User: The target is tRNA pseudouridine synthase B from the Patescibacteria group.

Target sequence: MNKTTLLIDKSTGITSFDVIRKLRKKLGIRKMGHAGTLDPLASGLMIIGVNEGTKKLTEYIGMSKVYRAEVQFGIRTDTGDITGKTIEEQECTSSDIVANYKDVLNGLVGKVLLKVPAYSAIKQKGEALYKKARRGEVVNTPTREMEIFWIENAKLSDQNSTDNCPSVAFDIKVSSGSYIRSIAEEIGNRLGIPATLSSLRRTSIGEFQISDVDMVI

Starting minibinder: DFERQVRRLKRKFRDPKVQEYLDELQRLYRRGASADDFEMLLYRYADFLSPEALEDNQGFLDNFLIKMM

Predicted starting complex, target first:
């Protein structure tokens, strides 16, 4: 029986295409694809379709996802994550965050309308908008409905980024097509302070779990 | 840029199904579709694409797609 689906734990620092290229070389199989892009910042679960298994990738792309995310308060960047250039910075009062962050997270559960990250929309609509975002100018991006099914295991930390602003880590389950970078910025918006995504790991796609991976790449 | 790379792919892959796929890709791009929409489109056409076409088109998308981060 030929295996047509591989589960990969992608390391940080490489692209989703890097994973495919390495697998093609390792296995000698050219027809393969993945079910959902992970940026170099992110790690975690990738589902790889091999040969006839590529026919099922649309199904996997449409599934819900679970992530472990970390959000750094006090900054906003042009990419919507910590690897971008800072475009907004604010000293924050830790007491306001401590008092309110759980209520803000709980208030996000459900259907939300959020703007697509400026970096992502600019790439889809042309470079002019990307250049405006890099300069800190307001960029109008389309909104998308996202569903947050739950947020669990939230914990504040003082181990990341600036001296005065904490980060928060949490597990989150979302519908397909959700942008965790947009959710990270919205958490900040509801707390009245800039925020950006600082760490991301995908731990499940539908029923598939990170604990079931075939290899790490 | 996106449009230039699509024109390159249209010149390289003359198969009518690849052309149809790339036309739909441009429509998605122009209306600001999500990264998942782009990936679903590519894999809907997977049975009609040669291994080389699938590989090249996926590589292109990875370079330009919106990330879930």
């Amino acid at each position: 029986m030929n295996k047509t689906t591989l589960l990969i734990d992608k390391s940080t620092g490489i692209t989703s295409f890097d994973v495919i290229r390495k697998l093609r070389k390792k296995l000698g199989i050219r027809k393969m694809g993945h079910a959902g892009t992970l940026d170099p910042l992110a790690s975690g679960l990738m589902i790889i379709g091999v040969n006839e298994g590529t026919k099922k990738l649309t199904e996997y792309i449409g599934m819900s996802k679970v992530y472990r995310a970390e959000v750094q308060f006090g900054i906003r960047t042009d990419t919507g994550d910590i690897t971008g250039k800072t475009i907004e910075e604010q000293e924050c009062t830790s007491s306001d965050i401590v008092a309110n962050y759980k209520d803000v997270l709980n208030g996000l559960v459900g259907k939300v309308l959020l703007k697509v990250p400026a970096y992502s929309a600019i790439k889809q609509k042309g470079e002019a908008l990307y250049k405006k975002a890099r300069r800190g100018e307001v960029v109008n991006t389309p909104t998308r409905e996202m569903e947050i099914f739950w947020i669990e295991n939230a914990k504040l930390s003082d181990q990341n980024s600036t001296d005065n602003c904490p980060s928060v880590a949490f597990d989150i389950k979302v519908s397909s097509g959700s942008y965790i970078r947009s959710i990270a910025e919205e958490i900040g918006n509801r707390l009245g302070i800039p925020a950006t995504l600082s760490s991301l790991r995908r731990t499940s796609i539908g029923e598939f779990q990170i604990s079931d991976v075939d290899m790490v790449i | 840029d996106f449009e230039r790379q699509v024109r390159r792919l249209k010149r390289k892959f003359r198969d009518p199904k690849v052309q149809e796929y790339l036309d739909e890709l441009q429509r998605l791009y122009r209306r600001g579709a999500s990264a998942d929409d782009f990936e679903m489109l590519l894999y809907r056409y997977a049975d009609f694409l040669s291994p080389e076409a699938l590989e090249d088109n996926q590589g292109f998308l990875d370079n330009f797609l919106i990330k879930m981060m």

Expert: Every structure and outcome here is a computed prediction, and none is a laboratory measurement.

User: The first trial puts tyrosine in place of the binder's Met40 and histidine in place of Met69. What happens?

Expert: It is a predicted loss, so the starting sequence remains the working design. Met40, in helix 3, packs against the target's Thr58 and Ile61. Met69, at the binder's tail, lies against the target's Asp39 and Arg181. The variant cannot be placed confidently, and either mutation could be responsible.

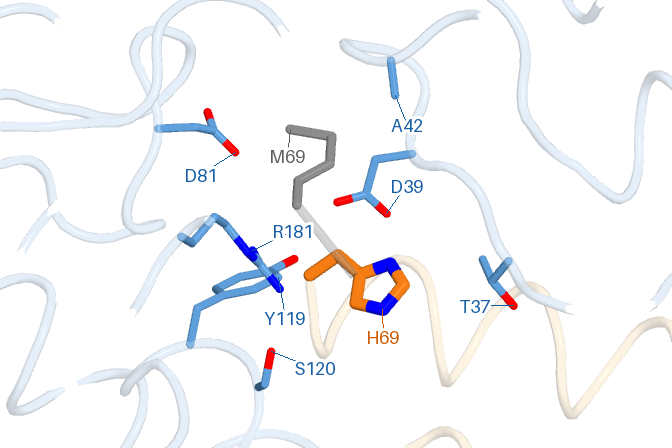
Histidine in place of Met69, overlaid near target Thr37, Asp39 and Arg181, with the old side chain gray, the new one orange and target residues blue. Here and below, any dashes link polar atoms that lie close in one sampled model; the description keeps to bonds found in a majority of the models.

User: What about lysine in place of Ser34?

Expert: The prediction is essentially unchanged, and the serine stays. This loop residue only grazes the target's Arg144 and Tyr179. Lysine also reaches toward target Ser176 and Gly177, but just as lightly, and a few new contacts elsewhere bring no overall advantage.

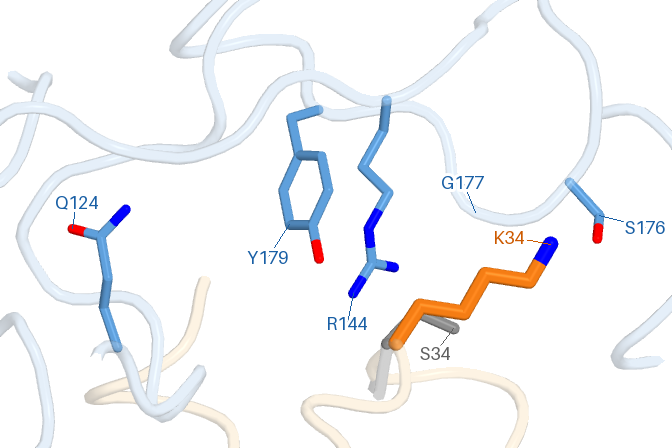
Lysine in place of Ser34, with target Arg144, Ser176, Gly177 and Tyr179.

User: And glutamine in place of Gly59?

Expert: That gives a predicted gain, and Gln59 joins the working design. Glycine in helix 4 hardly reaches the target's Phe17, whereas glutamine packs against it. Covering the aromatic ring probably helps, as may glutamine's greater tendency to form a helix. Elsewhere, binder Pro51 settles against target Arg30 and binder Gln58 hydrogen-bonds to the backbone of target Met32, although binder Tyr43 loses its packing on target Ile61.

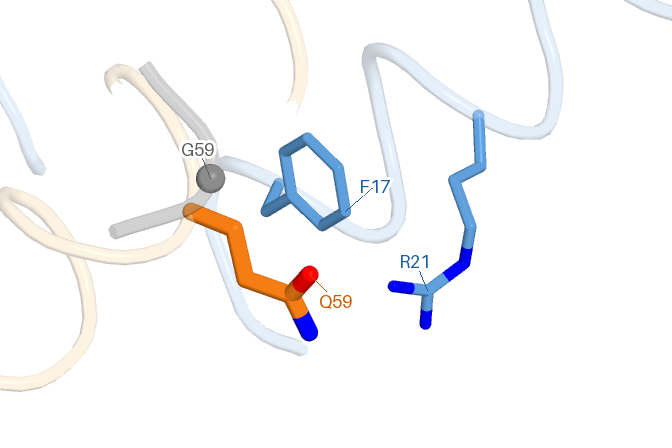
Glutamine in place of Gly59, with target Phe17 and Arg21.

User: How does glutamate in place of Met40 fare?

Expert: It comes out as a predicted loss and is dropped. Glutamate keeps methionine's contact with target Thr58 but loses the one with Ile61, and the binder shifts. A charged carboxylate is probably a poor partner for that isoleucine's hydrocarbon surface.

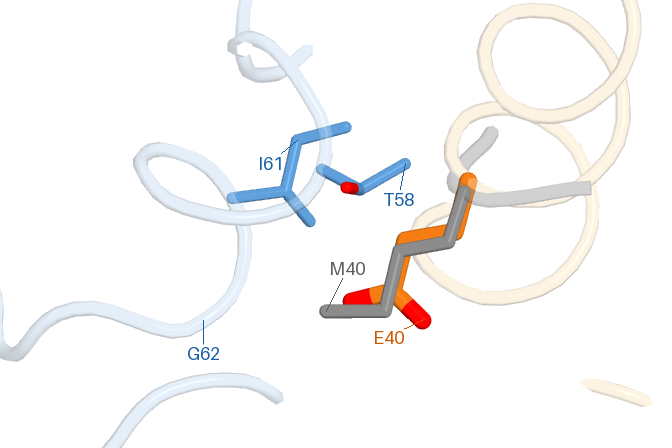
Glutamate in place of Met40, with target Thr58, Ile61 and Gly62.

User: Suppose leucine goes in place of Ser34, and phenylalanine in place of Met40?

Expert: The pair brings a predicted loss and is not kept. Leucine packs against target Val116 and Arg144, and phenylalanine retains the contacts with Thr58 and Ile61. But the binder moves, breaking hydrogen bonds from its Gly32 to target Arg144 and from its Asp62 to the backbone of target Phe17. The salt bridge between binder Asp47 and target Lys55 goes too. The added bulk may cost these polar links, though neither mutation can be singled out.

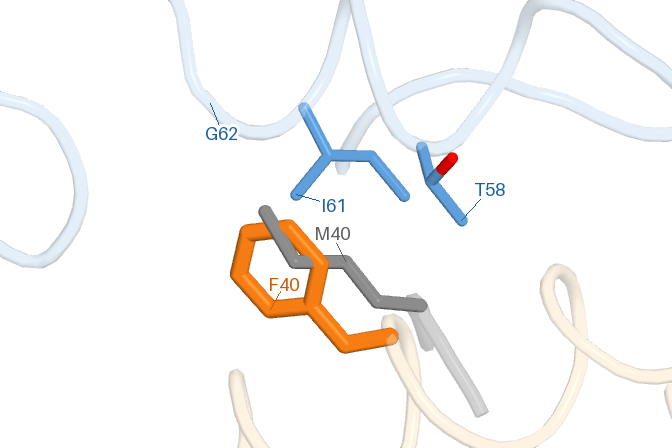
Phenylalanine in place of Met40, with target Thr58, Ile61 and Gly62.

User: What does valine in place of Leu65 do?

Expert: It causes a large predicted loss, so leucine stays. Leu65, in helix 4, has no consistent contact with the target, so the contacts do not explain why the variant lacks a reliable placement. Valine is shorter and less suited to helices, and might disturb the binder's own fold.

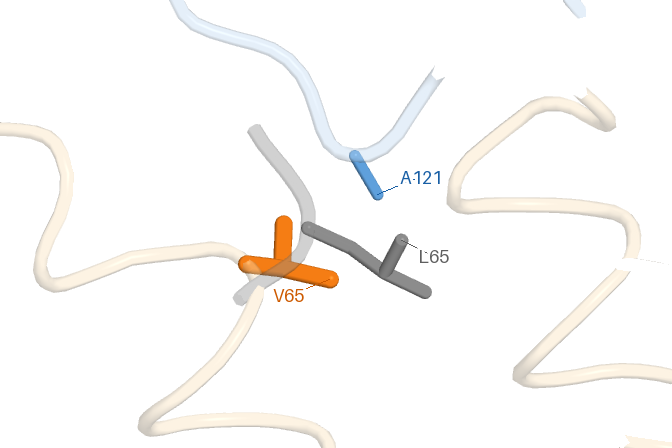
Valine in place of Leu65, with target Ala121.

User: Next is serine in place of Ala33, with leucine in place of Ile66.

Expert: The predicted loss is large, and both are discarded. Ala33, in a loop, only brushes target Ile122 and Arg144, while Ile66, in helix 4, packs against target Asp39. Both mutations look mild, yet the binding arrangement becomes uncertain, and the trial cannot separate their effects.

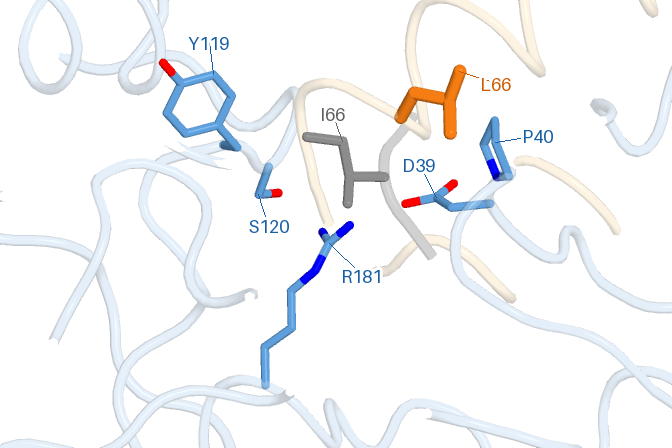
Leucine in place of Ile66, overlaid near target Asp39, Pro40 and Tyr119.

User: And phenylalanine in place of Tyr43, together with glutamate in place of Lys67?

Expert: The working design stands, because this is a large predicted loss. Tyr43, in helix 3, packs against target Gly33 and Leu57 and hydrogen-bonds to the backbone of His34. Phenylalanine lacks the hydroxyl that probably makes this bond. However, the other mutation reverses a charge close to target Asp39 and Arg181, and with no dependable structure for the variant, either could be the cause.

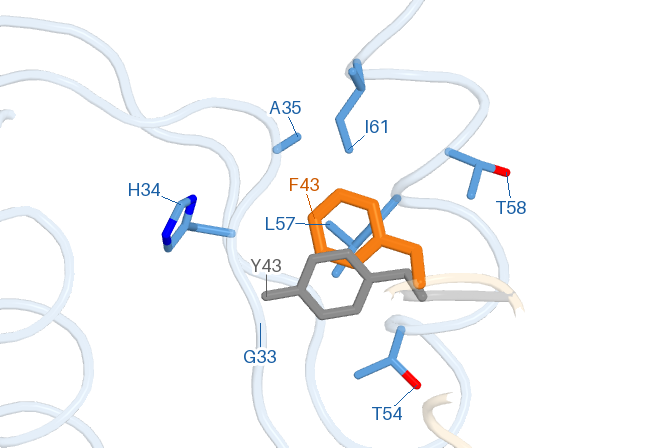
Phenylalanine in place of Tyr43, overlaid near target Gly33, His34 and Leu57.

User: What comes of glutamine in place of Asp62?

Expert: A large predicted loss, so aspartate is retained. From helix 4, Asp62 packs against target Phe17 and His34, hydrogen-bonding to the backbone of the first and also to the second. With glutamine, the complex is no longer confidently modelled. Its extra length may not fit so close to the target's backbone.

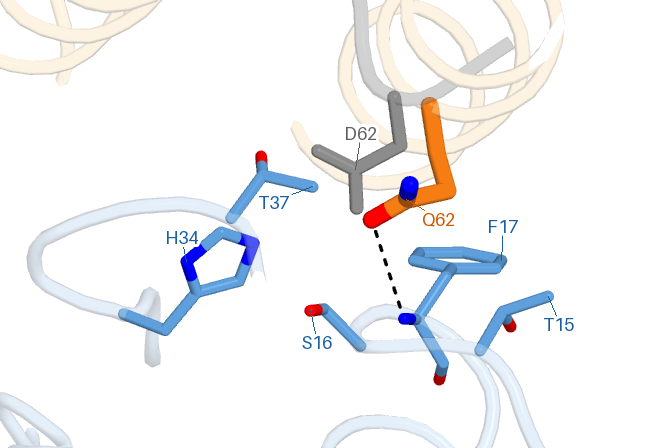
Glutamine in place of Asp62, with target Ser16, Phe17 and His34.

User: How about glutamine in place of Ala46?

Expert: This mutation produces a large predicted loss and is left out. Ala46, in helix 3, makes only glancing contact with target Lys31 and Thr54. The variant has no trustworthy placement to inspect, but a flexible side chain with a polar tip may find no suitable partner here.

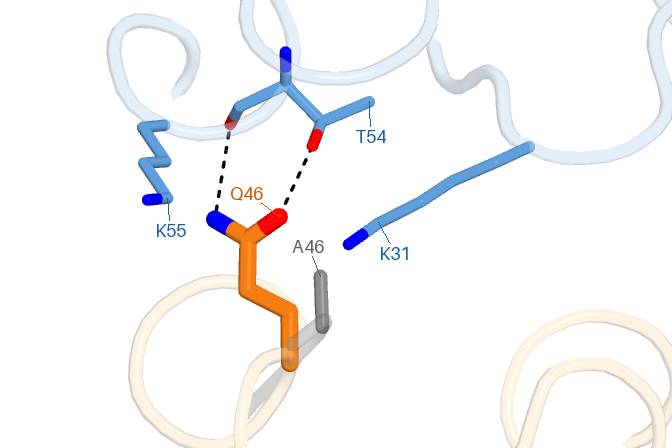
Glutamine in place of Ala46, with target Lys31, Thr54 and Lys55.

User: What if leucine goes in place of Asp62?

Expert: The result is a large predicted loss, and Asp62 stays again. Leucine's side chain cannot make aspartate's hydrogen bonds to target Phe17 and His34, and no convincing arrangement emerges. Since glutamine also fares badly, the site may want something both small and polar.

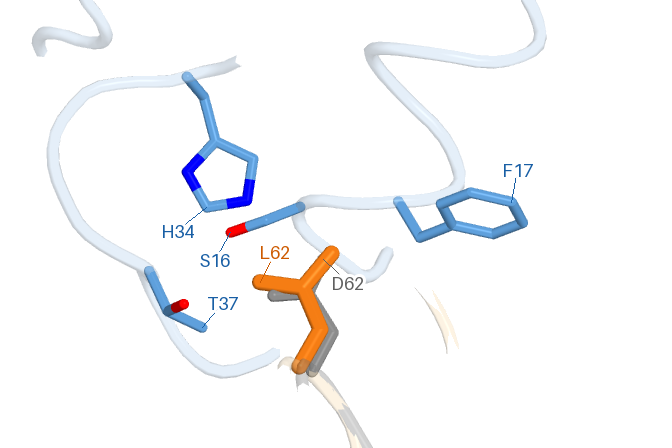
Leucine in place of Asp62, overlaid near target Ser16, Phe17 and His34.

User: Now take leucine in place of Ala33 and lysine in place of Arg44.

Expert: Together they give a predicted loss, and neither carries forward. Binder position 33 still skims target Ile122 and Arg144, and position 44, in helix 3, still skims Thr58. These unchanged contacts offer no explanation.

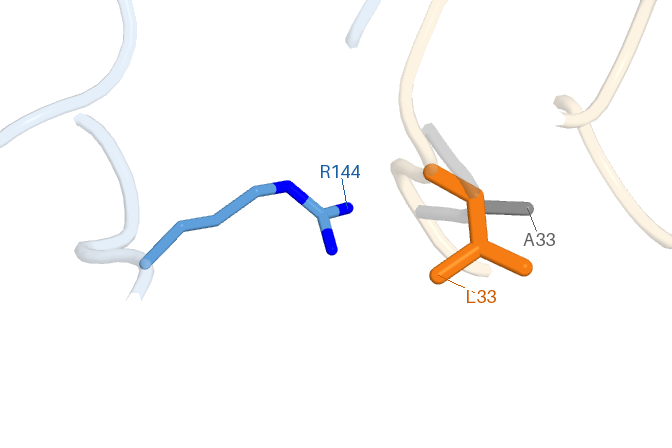
Leucine in place of Ala33, with target Arg144.

User: What happens with lysine in place of Met69?

Expert: Methionine is kept, as lysine is a predicted loss. In the working design, Met69 packs against target Asp39 and Leu200. Lysine gives up both contacts and instead forms a backbone-to-backbone hydrogen bond with target Tyr119. A charged side chain may suit this position less well than a hydrophobic one.

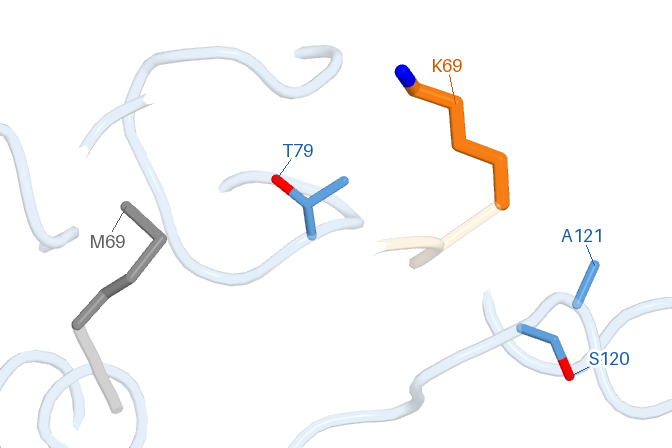
Lysine in place of Met69, overlaid near target Thr79, Ser120 and Ala121.

User: And isoleucine in place of Met40, with serine in place of Asp62?

Expert: There is neither a predicted gain nor a loss to speak of, so the working design stays as it is. The binder shifts, but isoleucine preserves the hydrophobic packing on target Thr58 and Ile61. Serine still lies against target Phe17, without aspartate's hydrogen bonds. At least in this pairing those bonds are dispensable, which suggests that size matters in the glutamine and leucine results.

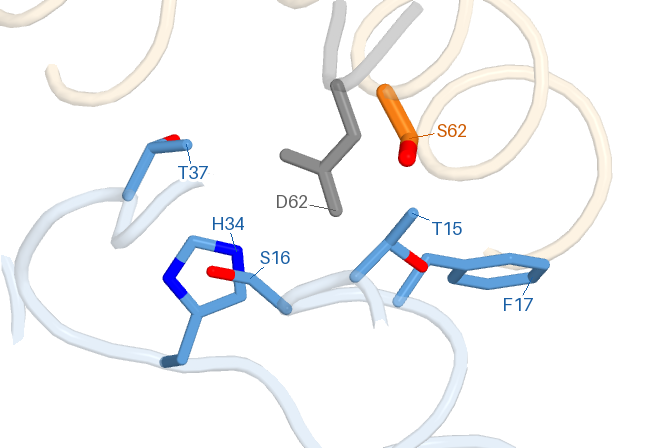
Serine in place of Asp62, with target Ser16, Phe17 and His34.

User: What about isoleucine in place of Ala46?

Expert: Here there is a predicted gain, and Ile46 enters the working design. It packs against target Lys31 and Thr54, which alanine scarcely reaches. Given the glutamine result, the space seems to favor nonpolar bulk, which can lie along the hydrocarbon parts of lysine and threonine. Binder Tyr43 also gains packing on target His34 and Ile61, while binder Glu55 loses its salt bridge to target Arg24.

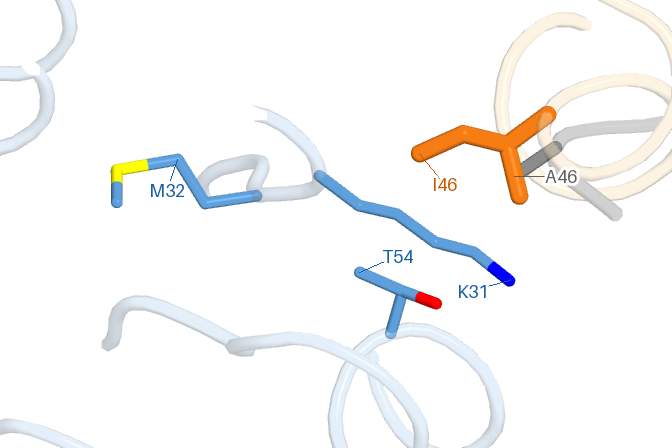
Isoleucine in place of Ala46, with target Lys31, Met32 and Thr54.

User: How do phenylalanine in place of Pro51 and tryptophan in place of Met69 fare?

Expert: They yield a predicted gain, and both join the working design. Pro51, in helix 4, by now only grazes target Arg30, whereas phenylalanine packs against Arg24 and Arg30, residues that often pair well with aromatic rings. Tryptophan has no lasting target contact, giving up methionine's latest packing on target Thr37 and backbone hydrogen bond to Arg181. Binder Glu55 also loses its salt bridge to target Arg30. The contacts point toward Phe51, but no variant isolates it.

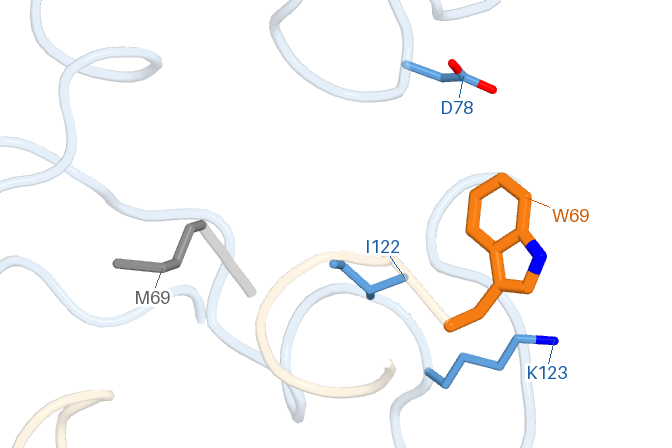
Tryptophan in place of Met69, overlaid near target Asp78, Ile122 and Lys123.

User: What does alanine in place of Gly32 do?

Expert: It leads to a large predicted loss, so glycine remains. The backbone of this loop residue hydrogen-bonds to target Arg144, and with alanine the binder's position becomes uncertain. The loop may need a backbone shape that glycine adopts more easily.

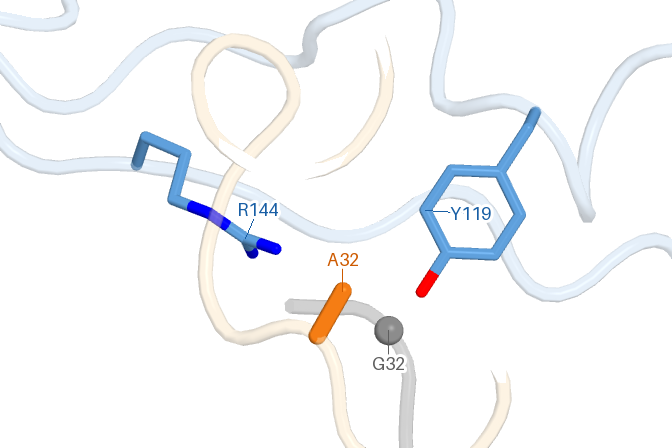
Alanine in place of Gly32, overlaid near target Tyr119 and Arg144.

User: And serine in place of Asp36, with histidine in place of Tyr43?

Expert: That combination is a large predicted loss and is set aside. Serine, in helix 3, keeps aspartate's hydrogen bond to target Ser176, but loses the one to the Gly177 backbone and the packing on Ile61 and Ser176. Histidine keeps tyrosine's bond to the target His34 backbone and its packing on Leu57 and Ile61, but misses Gly33. Both smaller side chains lose contacts, so either may contribute.

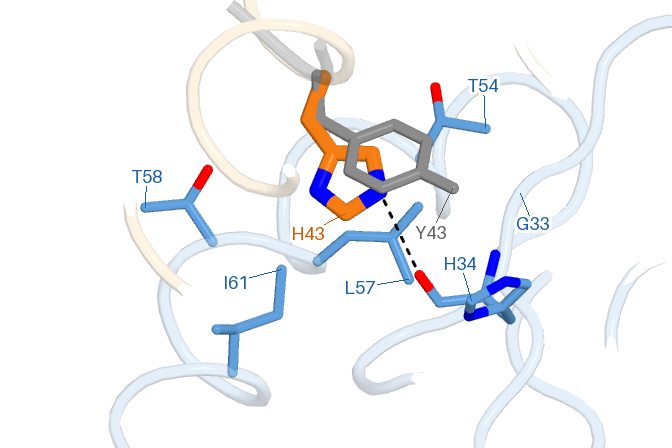
Histidine in place of Tyr43, with target Gly33, His34, Leu57 and Ile61.

User: Which design comes out best overall?

Expert: The one carrying Ile46, Phe51, Gln59 and Trp69. It shows a large predicted gain over the start, with a confidently modelled interface.

Its sequence is: DFERQVRRLKRKFRDPKVQEYLDELQRLYRRGASADDFEMLLYRYIDFLSFEALEDNQQFLDNFLIKMW

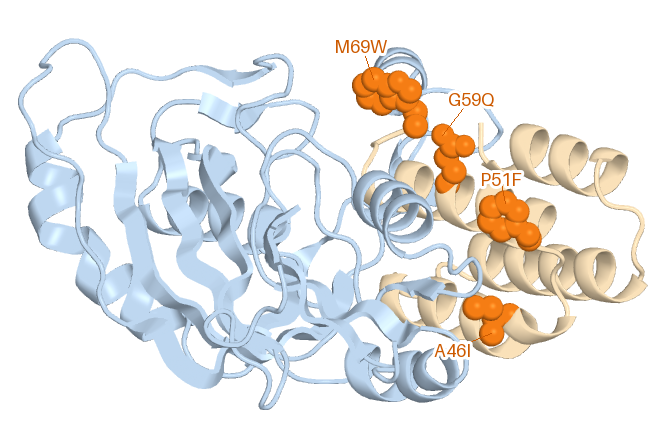
The whole final complex, with the target pale blue, the binder pale orange and side chains that differ from the start as orange spheres.

User: So what does this target want from a binder?

Expert: The predictions favor hydrophobic packing along the binder's helix 3: methionine or perhaps isoleucine at 40 against target Thr58 and Ile61, and isoleucine at 46 against target Lys31 and Thr54. Around these, binder Asp36, Glu39 and Tyr43 hydrogen-bond to the target's backbone and Asp47 pairs with target Lys31 and Lys55, though none of the four is tested alone.

In helix 4, they favor covering target Phe17 with glutamine at 59 and a small polar residue at 62, preferably aspartate. An aromatic ring at 51 against target Arg24 and Arg30 also looks useful, although it is tested only alongside Trp69.

The predictions disfavor glutamate at binder position 40, glutamine at 46, glutamine or leucine at 62, and lysine at 69. They also favor keeping the binder's Gly32 and Leu65, where even small changes bring large predicted losses.